Mutating a minibinder against a YdhG-like protein

The target was a YdhG-like domain-containing protein from Flavobacteriia.

Target sequence: MSTPIFPPNRPFTKKRCFEWRAFIRTQCPNAEEVISYGMPAFKETKVLVYYEAFKNHVGFYPTAAPIVRFEEELKASGLTFSKGAVQLPLTGVWPEALLIQMIAYRQEVAGVKVLRS

Starting binder sequence: QEPLGPDGLTATEREKLSDRATLLRKMRIVATQVKKNPPGGDEREMLATVFQDYVNVFNLVAQ

Computed backbone of the complex, before any changes:
């Protein structure tokens, strides 16, 4: 959680943000955590994914290619998404299998280590 | 229900102002960095979406 301060919701919102950060770390173990364009990001030879915490969601920014590739799966998951962003809800269970696939695809397109399941 | 603080604001009102200030700072950072280091094609659409997310949340907090 890097931006909004929500006194009644701060521990819960901070917890979800840390959960997302930890999730990306497990998928990108060789990536360095950096700040790029003012956002936290995971970088190998280039930035793979950005993320940002908002009061109402966690923003997942894997660039356009994974979103185009998995557009139908994203629609089926019920997640809100656009050409460059997926909104992860602060409550409920995230579709981890889909998110793993999207991160792996981003790594493949970027020409870095590809996770095999 | 919420008590007023010394500045005449509730805790909720103060948090709202702080949230807006943070979002404006974030929007300014992105805009400045995009000018100094224009993104390549795969990042351009993503950064435009990031900026829109900042704007959308800013408007939500302003309500």
């Amino acid at each position: 959680m890097s931006t909004p301060i929500f006194p009644p919701n701060r521990p819960f919102t901070k917890k979800r943000c840390f959960e997302w950060r930890a999730f990306i770390r497990t998928q990108c173990p060789n990536a360095e955590e950096v700040i790029s364009y003012g956002m936290p990001a995971f970088k190998e030879t280039k930035v793979l994914v950005y993320y940002e915490a908002f009061k109402n969601h966690v923003g997942f920014y894997p660039t356009a290619a994974p979103i185009v590739r998995f557009e139908e799966e994203l629609k089926a998951s019920g997640l809100t998404f656009s050409k460059g962003a997926v909104q992860l809800p602060l409550t409920g269970v995230w579709p981890e299998a889909l998110l793993i696939q999207m991160i792996a695809y981003r790594q493949e397109v970027a020409g870095v280590k590809v996770l095999r399941s | 229900q919420e008590p007023l603080g010394p500045d005449g604001l509730t805790a909720t009102e103060r948090e709202k102002l702080s949230d807006r200030a943070t979002l404006l700072r974030k929007m300014r950072i992105v805009a400045t960095q995009v000018k100094k280091n224009p993104p390549g094609g795969d990042e351009r659409e993503m950064l435009a979406t990031v900026f829109q997310d900042y704007v959308n949340v800013f408007n939500l907090v302003a309500q």

All structures and binding effects described here were predicted by computation rather than measured.

Trial 1 made T49Q and N56D in helix 2 of the starting binder, and the pair was favored by the calculation. Binder Thr49 had rested against target Gly84 and Ala85, whereas the longer glutamine kept Ala85 and reached Ser82 with a hydrogen bond. Position 56 had no lasting target contact before or after. The new bond was a possible cause, but the mutations arrived together. This design became the template, the best so far and the base for further mutations.

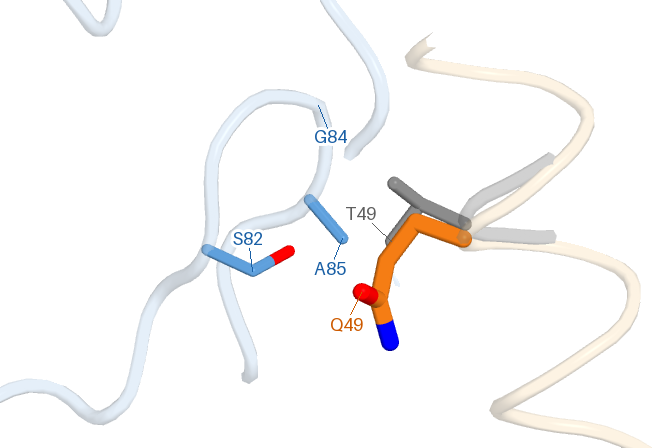
T49Q beside target Ser82, Gly84 and Ala85, with the old side chain gray, the new one orange and target residues blue. Throughout, dashed lines are the polar contacts of just the one model drawn; some don't hold up in repeat predictions, and the text doesn't count them.

Trial 2 combined the reversal Q49T with V57E and came out about level with the template. Binder Thr49 gave up target Ser82 and Ala85 for Gly84. Farther along helix 2, Glu57 kept valine's contact with target Phe54, added one with Lys55 and hydrogen-bonded to that lysine's backbone. A loss and a gain might have cancelled, or both might have mattered little. The template stayed.

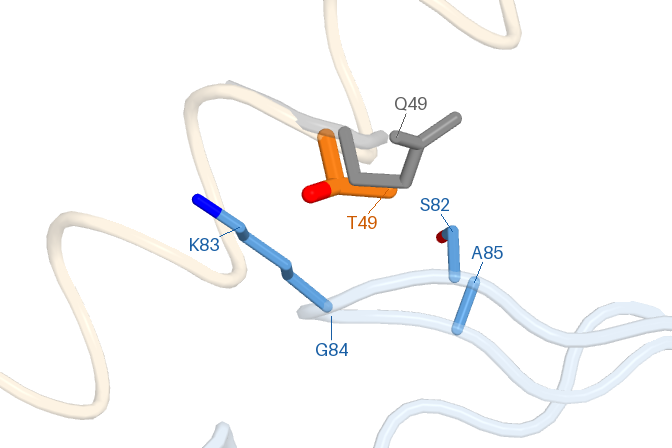
Q49T near target Ser82, Lys83, Gly84 and Ala85.

Trial 3 made V57E alone, and the prediction was again essentially unchanged. Binder Glu57 formed the same contacts with target Lys55, evidently without net benefit, and was not kept. Since the result was similar with either threonine or glutamine at binder position 49, the bond to target Ser82 now looked a doubtful explanation for trial 1.

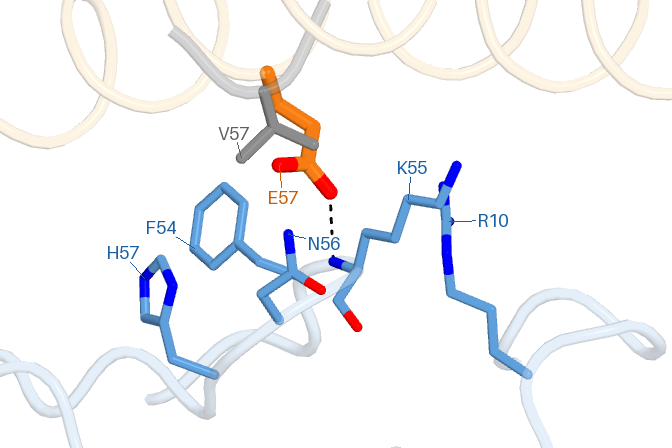
V57E near target Phe54, Lys55, Asn56 and His57.

Trial 4 paired P39I, in the binder's connecting loop, with L47I in helix 2, and came out behind in the prediction. Ile39 lay more fully against target Tyr37, and Ile47 touched Met39 and Tyr50 as well as Tyr37. However, hydrogen bonds vanished between binder Lys26 and the target's Gly38 backbone, and between binder Gln49 and target Ser82. The extra nonpolar contact may have disturbed the fit elsewhere. Both mutations were dropped.

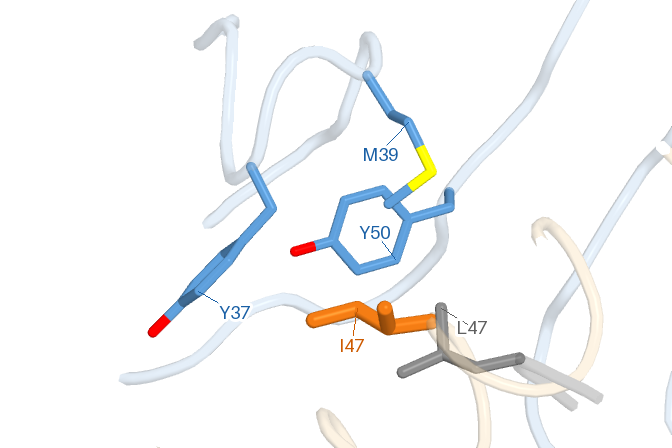
L47I beside target Tyr37, Met39 and Tyr50.

Trial 5, D42N with L47N in helix 2, was strongly disfavored by the calculation. In the template, binder Asp42 shared a backbone hydrogen bond with target Ala64, and Leu47 leaned on target Tyr37. The mutant could not be placed reliably on the target, so its contacts were unknown. Putting a polar amide where leucine had met an aromatic ring was one plausible cost.

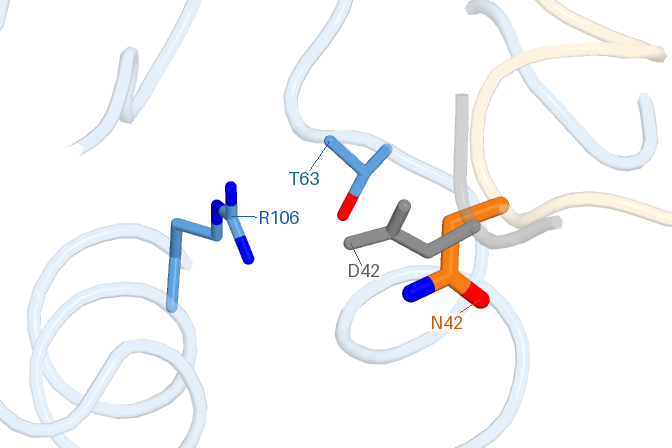
D42N with target Thr63 and Arg106.

Trial 6 introduced R20M in helix 1 and came out ahead in the prediction. Neither arginine nor methionine touched the target consistently, so the contacts did not explain the gain. Removing a positive charge might have acted at a distance or on the binder's own fold. R20M joined the template.

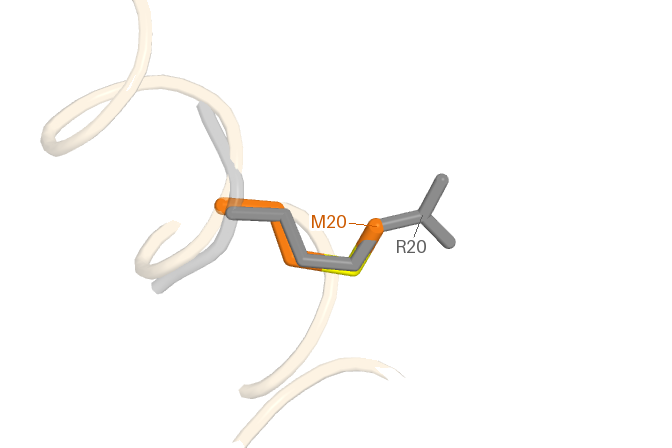
R20M on the binder, with no target residue near enough to draw.

In trial 7, the calculation disfavored E45K in helix 2. Binder Glu45 had only grazed target Ala64 and Lys83. The lysine settled against Ala64, while binder Val34 and Asn37 lost their contacts with target Tyr37, and Glu43 its packing against target Tyr50. Reversing a charge near the target's positive Lys83 may have nudged the binder away from those tyrosines. Glu45 was retained.

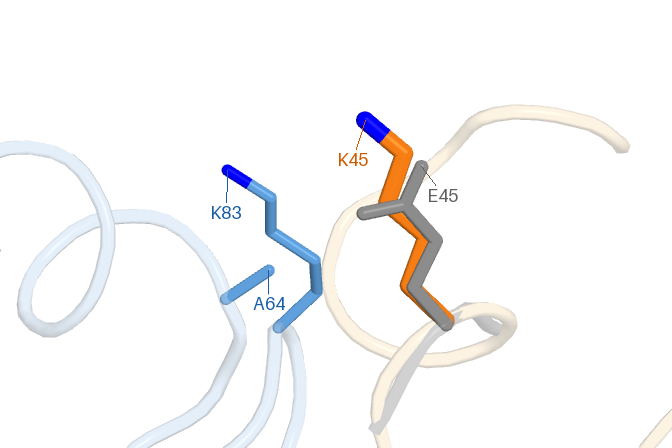
E45K near target Ala64 and Lys83.

Trial 8 joined L47N to Y54H, both in helix 2, and fell far behind in the prediction. Binder Asn47 still touched target Tyr37 and even hydrogen-bonded to it. The shorter His54 stayed against target Phe54 but lost tyrosine's packing and hydrogen bond with Glu52. L47N had now appeared in two heavy losses, which cast suspicion on it, although the missing Glu52 bond could also have contributed.

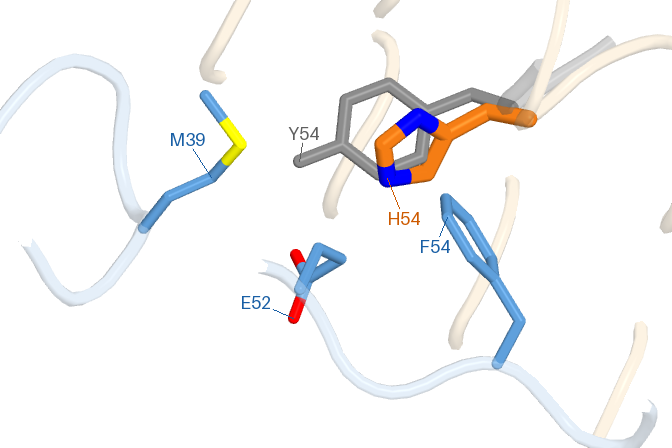
Y54H beside target Met39, Glu52 and Phe54.

Trial 9 placed V30L and Q33E in helix 1, and the calculation favored the result. Binder Val30 had scarcely reached target Tyr37, whereas the longer leucine packed against it. Glu33 lay against the same tyrosine, as glutamine had. Better coverage of the aromatic ring was a reasonable explanation, but the added negative charge could also have helped. Both mutations entered the template.

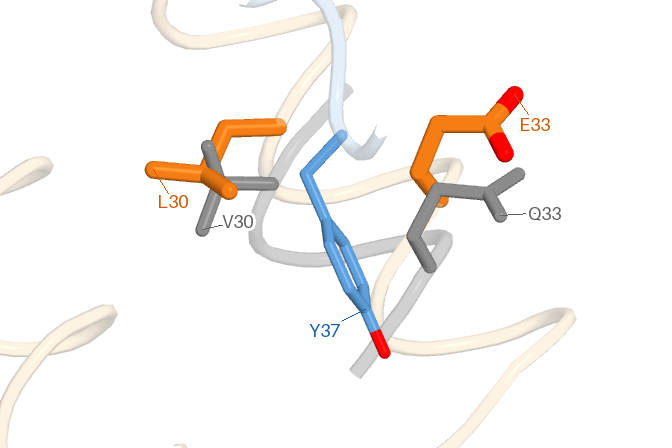
V30L and Q33E around target Tyr37.

Trial 10, T22F in helix 1, made no appreciable difference to the prediction. Binder Thr22 had brushed target Ile5, while phenylalanine spread across Phe6, Pro7 and Pro8. Aromatic rings often pack well against proline, but this stretch near the target's N terminus may have been too mobile to reward it. The template kept Thr22.

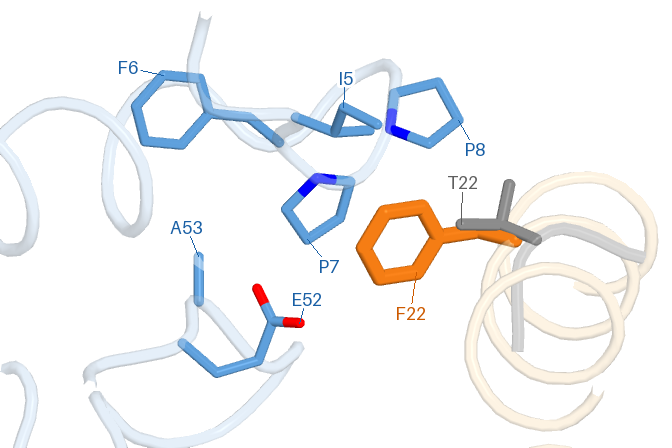
T22F alongside target Ile5, Phe6, Pro7 and Pro8.

Trial 11 introduced E15W in helix 1 and V50W in helix 2, and came out far behind in the prediction. Binder Glu15 had formed a salt bridge with target Arg10, which tryptophan exchanged for a glancing touch on Pro8. Trp50 met the same target residues as valine, Met39 and Tyr61, while binder Glu43, Met46 and Gln49 each lost some earlier packing. Crowding at position 50, the broken salt bridge, or both could have been responsible.

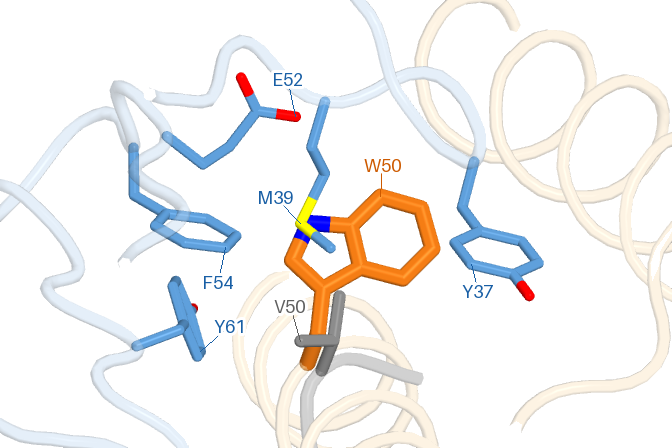
V50W among target Tyr37, Met39, Glu52, Phe54 and Tyr61.

Trial 12 made E45D and V57Q in helix 2, and the calculation had no clear preference. Binder Asp45 preserved the negative charge against target Lys83, and Gln57 bonded to the target's Lys55 backbone while staying on Phe54. Binder Asp19 switched its salt bridge from target Arg10 to Lys55, and Glu15 also let go of Arg10. These exchanges may have balanced out, and the template was unchanged.

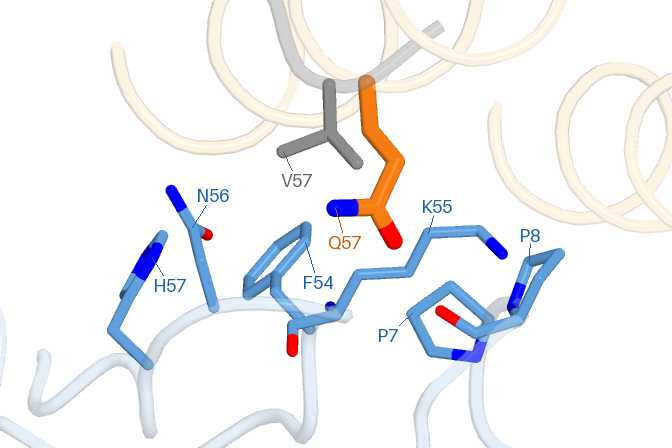
V57Q near target Phe54, Lys55, Asn56 and His57.

Trial 13 combined V34F in helix 1 with D53W in helix 2 and was heavily disfavored by the calculation. Despite its size, binder Phe34 made less contact with target Tyr37 than valine had. Trp53 touched target Phe54 and Gln87 but lacked aspartate's hydrogen bond to Tyr61. The whole binder shifted, with Glu15 and Asp19 pairing with target Lys55 instead of Arg10, suggesting that the original fit could not accommodate the added bulk.

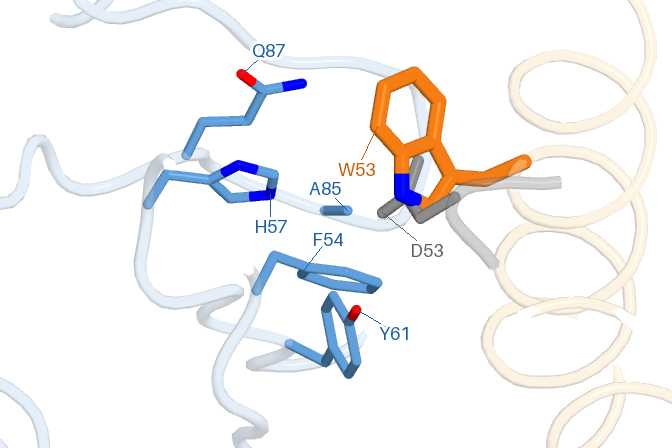
D53W among target Phe54, Tyr61 and Gln87.

In trial 14, N37I in the loop and V57I in helix 2 left the design far behind in the prediction. Binder Ile37 touched target Tyr37 but lost the backbone hydrogen bond seen with asparagine, and binder Val34 slipped off that tyrosine. Ile57 met target Phe54 just as valine had. Because position 57 had tolerated other side chains, N37I was the likelier cause, though it was not tested alone.

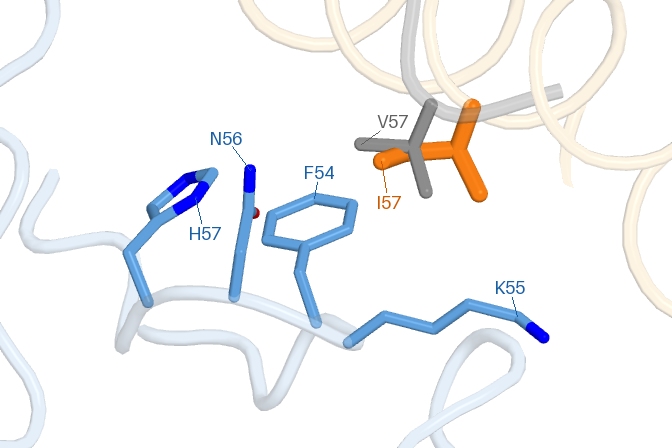
V57I near target Phe54, Lys55, Asn56 and His57.

Trial 15 put M46Y and Q49Y into helix 2, a combination the calculation strongly disfavored. Binder Met46 had nestled among target Tyr50, Tyr61, Thr63 and Gly84, and its replacement lost Gly84. Binder Tyr49 moved onto target Lys83 and Gly84, giving up Ala85 and the Ser82 hydrogen bond. Rigid rings may have followed this surface less well than the flexible side chains they replaced.

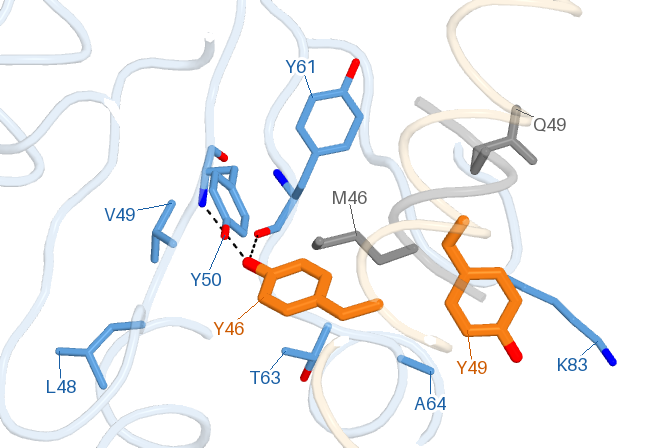
M46Y and Q49Y near target Tyr50, Tyr61, Thr63 and Lys83.

Trial 16, with S18I in helix 1 and D42S in helix 2, came out roughly even with the template. Binder position 18 lost a faint contact with target Pro8. Ser42 skimmed target Thr63 and Ala64 without aspartate's marginal contacts to Lys46 and Arg106. Neither original side chain seemed to contribute much, and neither mutation was adopted.

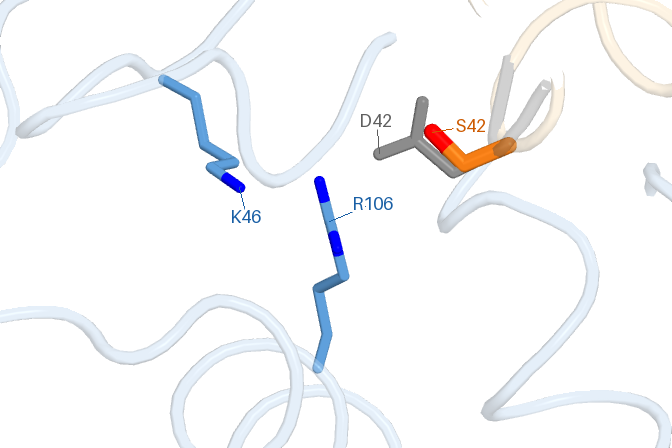
D42S near target Lys46 and Arg106.

Trial 17 made the neighboring mutations D42K and E43Y in helix 2 and landed far behind in the prediction. Binder Glu43 had packed against target Tyr50 and hydrogen-bonded to it, but the mutant yielded no dependable bound arrangement to compare. Losing that bond, or bringing a lysine near the target's positive Lys46 and Arg106, could have been costly.

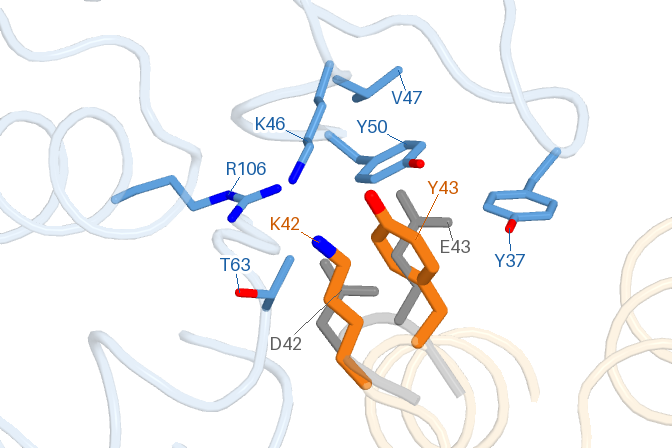
D42K and E43Y with target Tyr37, Lys46, Tyr50 and Arg106.

The best design overall was the template from trial 9, carrying R20M, V30L, Q33E, T49Q and N56D. It came out far ahead of the starting binder in the prediction.

Final binder sequence: QEPLGPDGLTATEREKLSDMATLLRKMRILATEVKKNPPGGDEREMLAQVFQDYVDVFNLVAQ

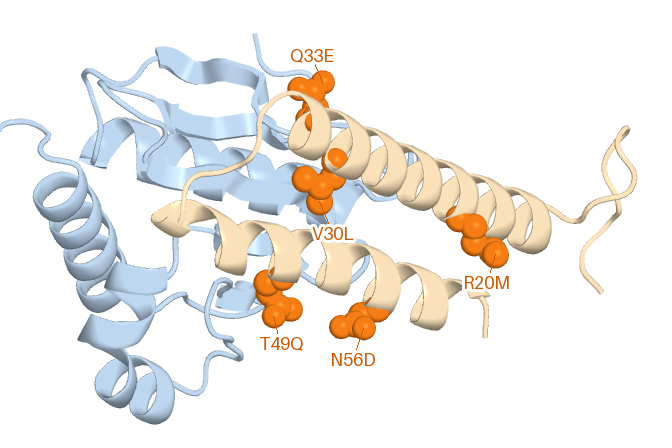
The final complex, with the target pale blue, the binder pale orange and side chains that differ from the start as orange spheres.

Against this target, the predictions favored aliphatic side chains of moderate size on a largely aromatic surface. Binder Leu30, Val34 and Leu47 covered target Tyr37, flexible Met46 fitted against target Tyr50 and Tyr61, and compact Val50 met target Met39 and Tyr61. Binder position 57, on target Phe54, accepted valine, glutamate or glutamine.

The favored design also kept well-matched polar groups. From binder to target, hydrogen bonds linked Glu43 to Tyr50, Asp53 to Tyr61, Tyr54 to Glu52 and, with less certain benefit, Gln49 to Ser82, while a backbone bond joined Asn37 to Tyr37. Salt bridges tied binder Lys26 to target Glu52, and binder Glu15 and Asp19 to target Arg10. Away from the interface, methionine was preferred to arginine at binder position 20.

The predictions argued against lysine at binder position 45. With the caution that these mutations came in pairs, they also argued against large aromatics at 15, 34, 43, 46, 49, 50 and 53, lysine at 42, and replacing Asn37, Leu47 or Tyr54. Added contacts alone often brought no predicted gain, and designs that disturbed the existing fit around the target's tyrosines tended to come out behind.